Reshaping a nanobody against an Oscillospiraceae DUF1492 protein

The starting design is a 121-residue nanobody that lays all three CDR loops against a mostly helical surface of its target, a DUF1492 domain-containing protein from Oscillospiraceae. Every structure and binding outcome here is a computed prediction, with nothing measured.

Target sequence: MSTKEWLSRAWKIDNEITALERELLSAKERMLSVTAHYSDIKVQTSKSNKTEDATLKYIEYKNKLECHIDDLYAVKCEIADAISKVTNPTYRTLLELRYLRYMTWEKIAVELDITFQWVHVLHKRALKKIKTVD

Starting binder sequence: EVQLVESGGGLVQAGGSLRLSCAASGRTSNIILMGWFRQAPGKERTFVARILLRRGETYYADSVKGRFTISRDNAKNTVYLQMNSLKPEDTAIYYCAAARYSRGNFLYDYWGQGTQVTVSS

Folding the sequences together gives this model.
Amino acid sequence: MSTKEWLSRAWKIDNEITALERELLSAKERMLSVTAHYSDIKVQTSKSNKTEDATLKYIEYKNKLECHIDDLYAVKCEIADAISKVTNPTYRTLLELRYLRYMTWEKIAVELDITFQWVHVLHKRALKKIKTVD
Amino acid sequence: EVQLVESGGGLVQAGGSLRLSCAASGRTSNIILMGWFRQAPGKERTFVARILLRRGETYYADSVKGRFTISRDNAKNTVYLQMNSLKPEDTAIYYCAAARYSRGNFLYDYWGQGTQVTVSS
Repeated sequence: MSTKEWLSRAWKIDNEITALERELLSAKERMLSVTAHYSDIKVQTSKSNKTEDATLKYIEYKNKLECHIDDLYAVKCEIADAISKVTNPTYRTLLELRYLRYMTWEKIAVELDITFQWVHVLHKRALKKIKTVD
Repeated sequence: EVQLVESGGGLVQAGGSLRLSCAASGRTSNIILMGWFRQAPGKERTFVARILLRRGETYYADSVKGRFTISRDNAKNTVYLQMNSLKPEDTAIYYCAAARYSRGNFLYDYWGQGTQVTVSS
């Protein structure tokens, strides 16, 4: 695994979390909608099965989300620890902005008050200073 | 909003022990990790230990491994730092920190006001 791929692991997990958050919100809305109709005792047997199914889906997505968030923070800690060992403060800041805060290269250039071309030069140099855990 | 309050600091002889506590209050749901940092006079604040609250996974700075233990009591929203075999170089203000999940945030969104630990020779 390349250094760049290793540093990018938090971004990948956070994207999965964003997708799971949408699914969890949808599952919660379905669960609450079924619960509101359940109090109207007109179609109780069919509503009971749908209530159980909606609740199980909500729990499934909640558990997946919690697991991904735990995985994310384990990975963010590993990345932050590796970055903290880089002695050059500009390289540390660039890597933090890119790999922990997910800034675009254009925004990083503005933040560091340098050109877009120089961001990529500094990025290449900063990557050489990273020691990953095998 | 999350508020962190440290306690348990004090003066101790070298070789002694102290236990720090950090209680979280406010909107404590979804706090993912808590940890400890320390700052000696005139120095930058440095990492000491952290714990992932749900899994209990712990991490330590090399300078404290084997001497310090971080633990949690999730029912009380509290983390502890057991500090054994204390040395004068452990003298610092100890800060509690916590992170709640937010996309693209750095670690450690919340900080306590600190508790002084002084280790005399």

Numbering runs sequentially along each chain, without an antibody scheme. Binder residues Ile32, Leu33, Leu52, Ala99, Tyr101 and Leu107 gather around target Tyr73. In CDR2, Arg50 pairs with target Asp81, while Arg54 and Arg55 meet an acidic patch formed by target Glu66, Asp70 and Asp71. Each round alters the best design so far, called the incumbent.

What is the predicted effect of p.Leu33Phe on binding? Negative, so the starting design stays. In CDR1, Leu33 rests against target Tyr73. Phenylalanine keeps that contact and adds target Cys77, but binder Leu52 loses Tyr73 and binder Arg103 loses target Trp11. The ring may take up room that its neighbours need.

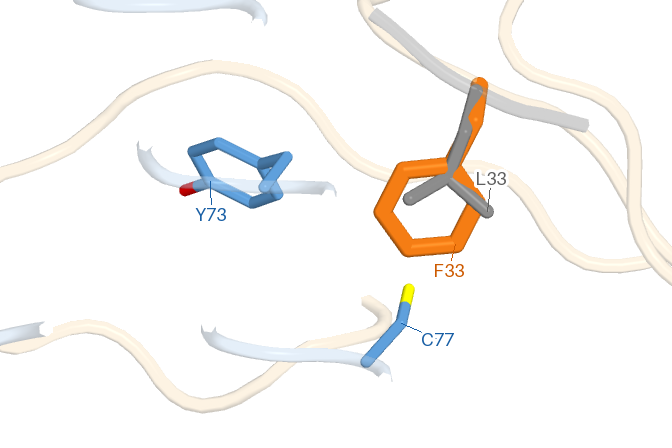
The p.Leu33Phe replacement beside target Tyr73 and Cys77, with the old side chain gray, the new one orange and target residues blue. Throughout, dashed lines are the polar contacts of just the one model drawn; the text goes by what most predictions agree on, which may be fewer bonds.

How would binding shift if the binder took on p.Arg50Ser? It is predicted to strengthen, and this variant becomes the incumbent. Arg50 lies against target Cys77 and forms a salt bridge with Asp81, whereas serine only grazes the cysteine. Perhaps fitting a long, charged side chain here costs more than the bridge repays.

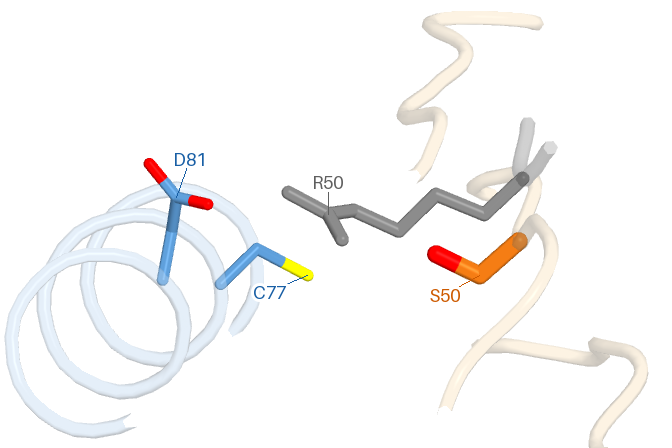
The p.Arg50Ser replacement with target Cys77 and Asp81.

How does p.Leu33Arg rate as a change to binding? Very harmful, by prediction. Binder Leu33 now sits against both target Tyr73 and Cys77, and arginine hardly engages either. Despite some new CDR3 contacts, binder Ile32 loses target Ile69, Arg54 and Arg55 lose hydrogen bonds to the target backbone, and binder Asp62 ends up near the like charge of target Asp81. A charge seems poorly suited to this nonpolar spot.

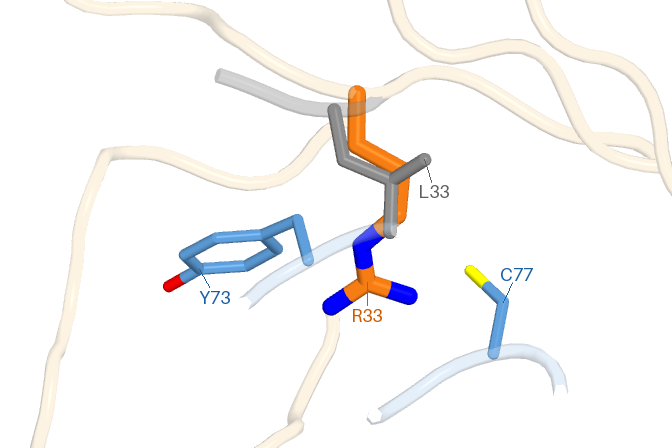
The p.Leu33Arg replacement with target Tyr73 and Cys77.

What effect is p.Arg54Asp expected to have on binding? A strongly negative one. Binder Arg54 lies along target Glu66 and Asp70, hydrogen bonding to the backbone of the first and forming a salt bridge with the second. With aspartate, the binder cannot be placed reliably. The likely reason is that a short acid gives up those bonds and is repelled by the patch.

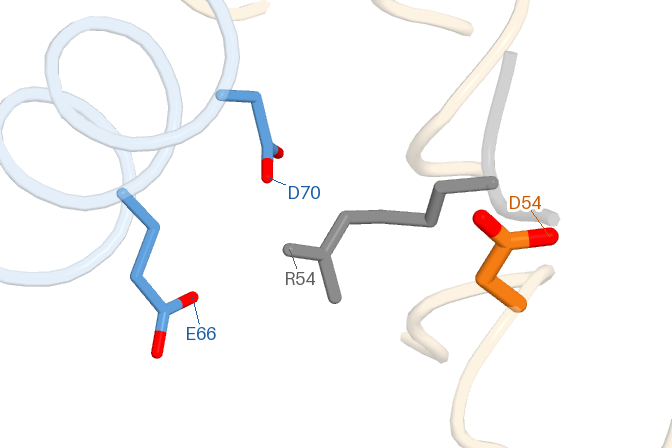
The p.Arg54Asp replacement with target Glu66 and Asp70.

How would binding shift with p.Arg103Gln/p.Phe106Ser/p.Leu107Ile? It is predicted to strengthen, and all three CDR3 replacements join the incumbent. Binder Arg103 engages target Asp14, Asn15, Thr18 and Tyr102, while glutamine keeps just the hydrogen bond to Thr18. Binder Phe106 leans on target Glu96, while serine merely brushes target Arg101. Binder Ile107 retains leucine's contacts with target Tyr73 and Lys76 and adds target Leu100.

Elsewhere, binder Tyr59 gains target Ala74, and the backbone of binder Ser102 gains a hydrogen bond to target Tyr73. Better nonpolar packing may outweigh the lost polar contacts, but no single replacement can be credited.

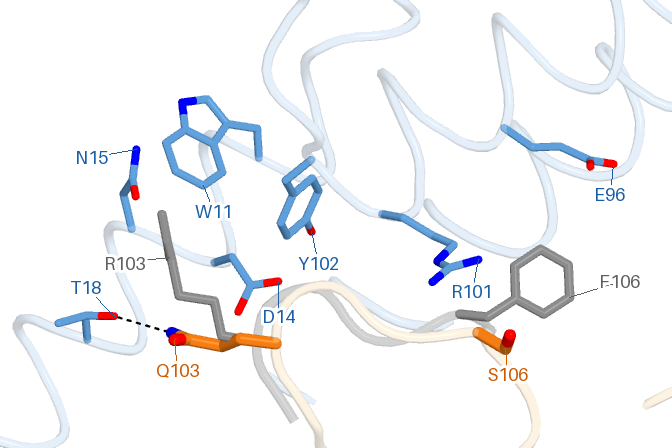
The p.Arg103Gln/p.Phe106Ser replacements with target residues including Asp14, Thr18, Glu96 and Arg101.

How does p.Leu52Ile/p.Arg54Lys/p.Tyr101Leu rate? Very harmful to predicted binding. In the incumbent, Leu52 covers target Tyr73 and Ala74, and Arg54 holds target Glu66 and Asp70. Binder Tyr101 nestles among target Ile17, Ile69, Leu72 and Tyr73 while hydrogen bonding to Asp14. The variant has no dependable docked position. Leucine lacks tyrosine's ring and hydroxyl, and lysine keeps arginine's charge without its broad bonding head, but the blame cannot be divided among the three replacements.

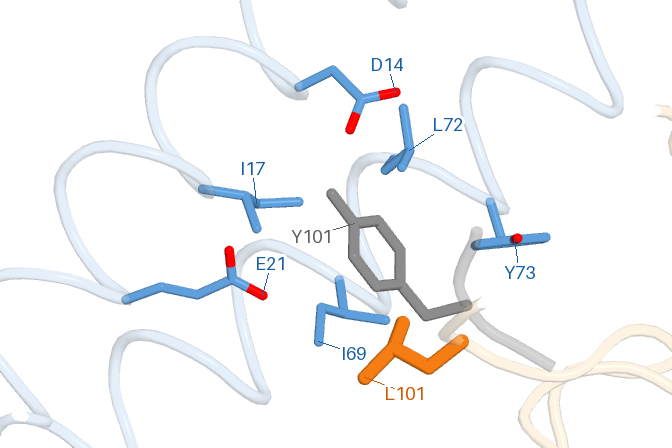
The p.Tyr101Leu replacement laid onto the earlier design's pose, with target Asp14, Ile17, Glu21, Ile69, Leu72 and Tyr73.

What is the modelled effect of p.Leu33Ile/p.Tyr101Trp/p.Ser102Ile on binding? Negative. Binder Ile33 keeps target Tyr73 but drops Cys77. Tryptophan meets the same nonpolar residues as binder Tyr101, with its hydrogen bond going to target Glu21 instead of Asp14. Binder Ile102 lacks serine's backbone bond to target Tyr73, and binder Gln103 lets go of target Thr18. Any of these changes could contribute.

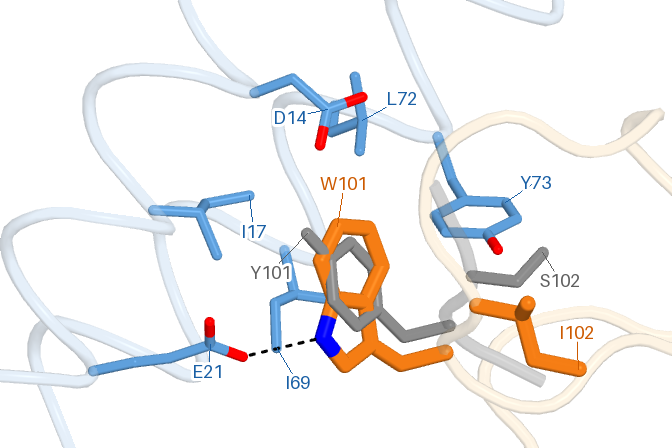
The p.Tyr101Trp/p.Ser102Ile replacements with target Asp14, Ile17, Glu21, Ile69, Leu72 and Tyr73.

How would binding shift if the binder took on p.Arg100Lys? It is expected to stay about level, so the incumbent stands. This CDR3 position hydrogen bonds to target Tyr73 through its backbone, which lysine does too.

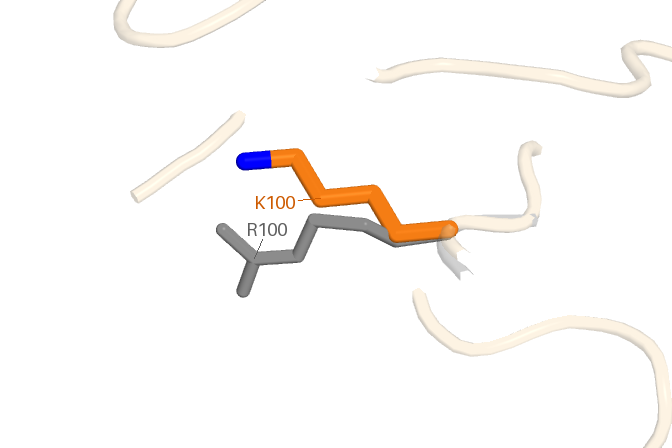
The p.Arg100Lys replacement, with no target residue near enough to draw.

How does p.Arg100Leu rate as a change to binding? Neutral, by prediction, and it is not kept. The backbone bond to target Tyr73 survives even without the positive charge. Together with the lysine result, this suggests that the side chain matters little to the interface.

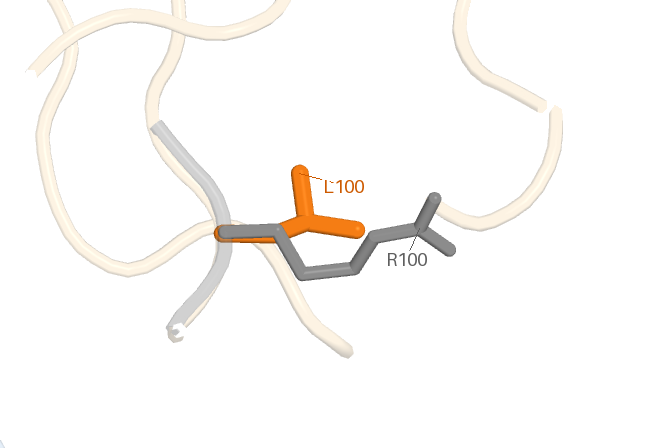
The p.Arg100Leu replacement, with no target residue within drawing range.

What is the predicted effect of p.Ile32Phe on binding? Negative. In CDR1, Ile32 touches target Ile69 and Tyr73. Phenylalanine keeps both and reaches target Glu66, which also gains a salt bridge from binder Arg54. However, binder Glu44 loses its bridge to target Arg92, and binder Ser102 its backbone bond to target Tyr73. The larger ring may nudge the whole nanobody, buying nearby contacts at the expense of others.

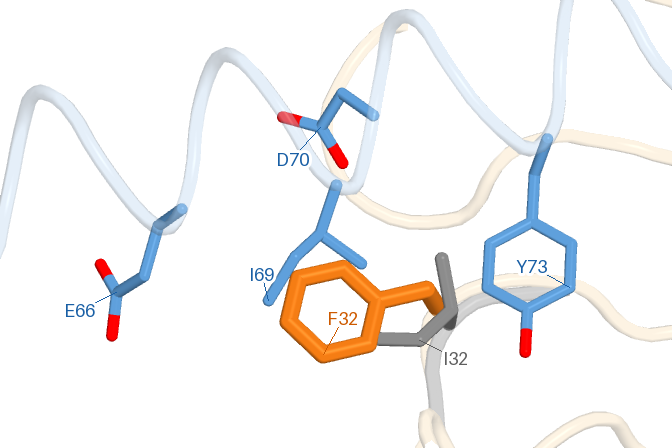
The p.Ile32Phe replacement with target Glu66, Ile69, Asp70 and Tyr73.

How would binding shift with p.Tyr59Arg? Little change is predicted, and the incumbent remains. In CDR2, Tyr59 rests on target Ala74 and Cys77. Arginine lies along target Cys77 and Glu78 and forms a salt bridge with Asp81, while binder Asp62 loses its bridge to target Lys85. The trade appears roughly even.

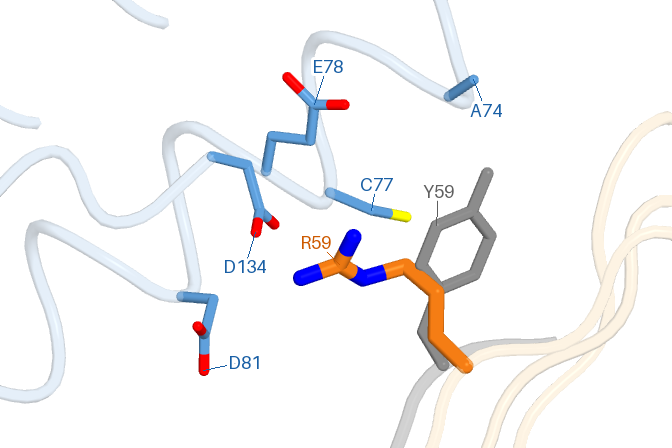
The p.Tyr59Arg replacement with target Ala74, Cys77, Glu78, Asp81 and Asp134.

How does p.Arg55Leu rate? Very harmful to modelled binding. Binder Arg55 lies against target Asp70 and pairs with Asp71, and with leucine no trustworthy arrangement of the complex emerges. A nonpolar side chain presumably leaves those acids without a partner.

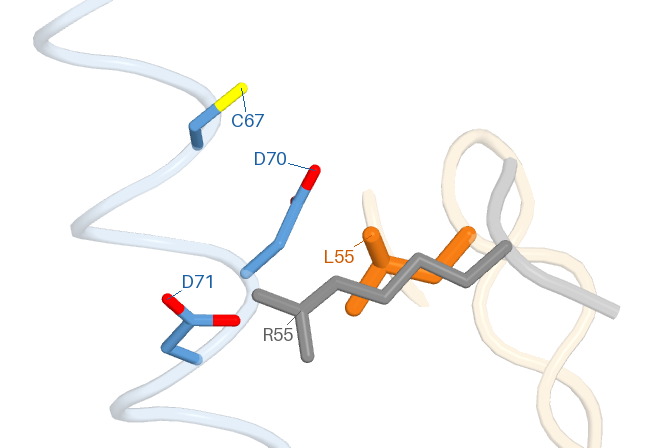
The p.Arg55Leu replacement with target Cys67, Asp70 and Asp71.

What effect is p.Leu33Tyr expected to have on binding? A strongly negative one. Leucine fits against target Tyr73 and Cys77, whereas the tyrosine variant cannot be docked with confidence. Phenylalanine has already suggested that a ring is too bulky here, and a hydroxyl may add the cost of burying a polar group.

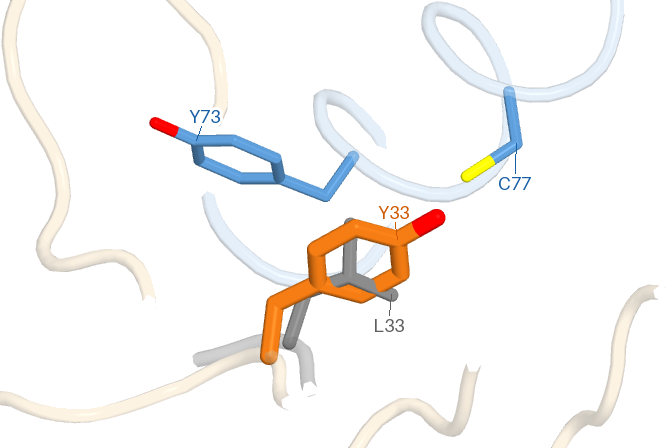
The p.Leu33Tyr replacement with target Tyr73 and Cys77.

How would binding shift with p.Leu33Val/p.Leu52Val/p.Arg54Asn? It is predicted to weaken sharply. The two binder leucines together cover target Tyr73, Ala74 and Cys77, and binder Arg54 pairs with target Asp70. The variant's placement is too uncertain to assign contacts. Valines have less reach and asparagine has no charge, though this round cannot separate their effects.

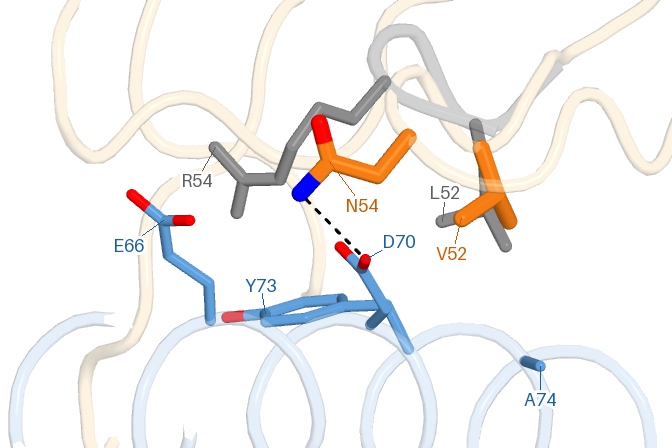
The p.Leu52Val/p.Arg54Asn replacements with target Glu66, Asp70, Tyr73 and Ala74.

How does p.Leu52Ser rate as a change to binding? Neutral, by prediction, so leucine stays. Serine makes no lasting contact where leucine touches target Tyr73 and Ala74. Binder Leu33 also loses target Tyr73, and binder Tyr59 loses target Ala74. The contacts do not explain why these losses are tolerated.

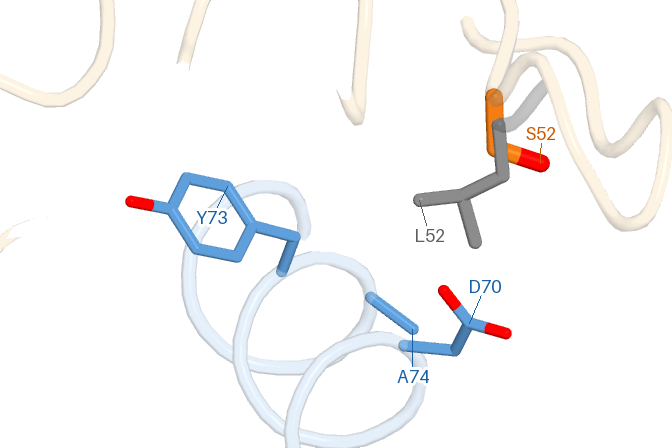
The p.Leu52Ser replacement with target Asp70, Tyr73 and Ala74.

The best design overall carries p.Arg50Ser/p.Arg103Gln/p.Phe106Ser/p.Leu107Ile. It is predicted to bind better than the starting design, and its interface is modelled with confidence.

Final binder sequence: EVQLVESGGGLVQAGGSLRLSCAASGRTSNIILMGWFRQAPGKERTFVASILLRRGETYYADSVKGRFTISRDNAKNTVYLQMNSLKPEDTAIYYCAAARYSQGNSIYDYWGQGTQVTVSS

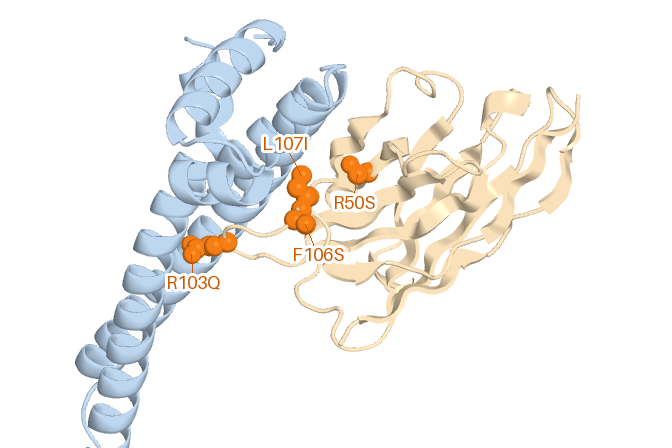
The whole final complex, with the target pale blue, the binder pale orange and side chains that differ from the start as orange spheres.

For this target, the predictions favor a binder that surrounds target Tyr73 with nonpolar side chains of the proper size. In the binder, that means isoleucine over phenylalanine at 32, and leucine at 33, where rings and arginine are best avoided. Tyrosine is the safest choice at 101, combining packing with a bond to target Asp14, although its alternatives appear only alongside other replacements. Facing target Glu66, Asp70 and Asp71, the predictions favor binder arginines at 54 and 55, and strongly disfavor an acid at the first or leucine at the second.

Elsewhere in the binder, they prefer a small serine to arginine at 50, and favor Gln103, Ser106 and Ile107 as a set. Positions 52, 59 and 100 tolerate the single replacements tried. A salt bridge to target Asp81 brings no predicted advantage, and extra bulk in CDR1 is disfavored even when it adds contacts.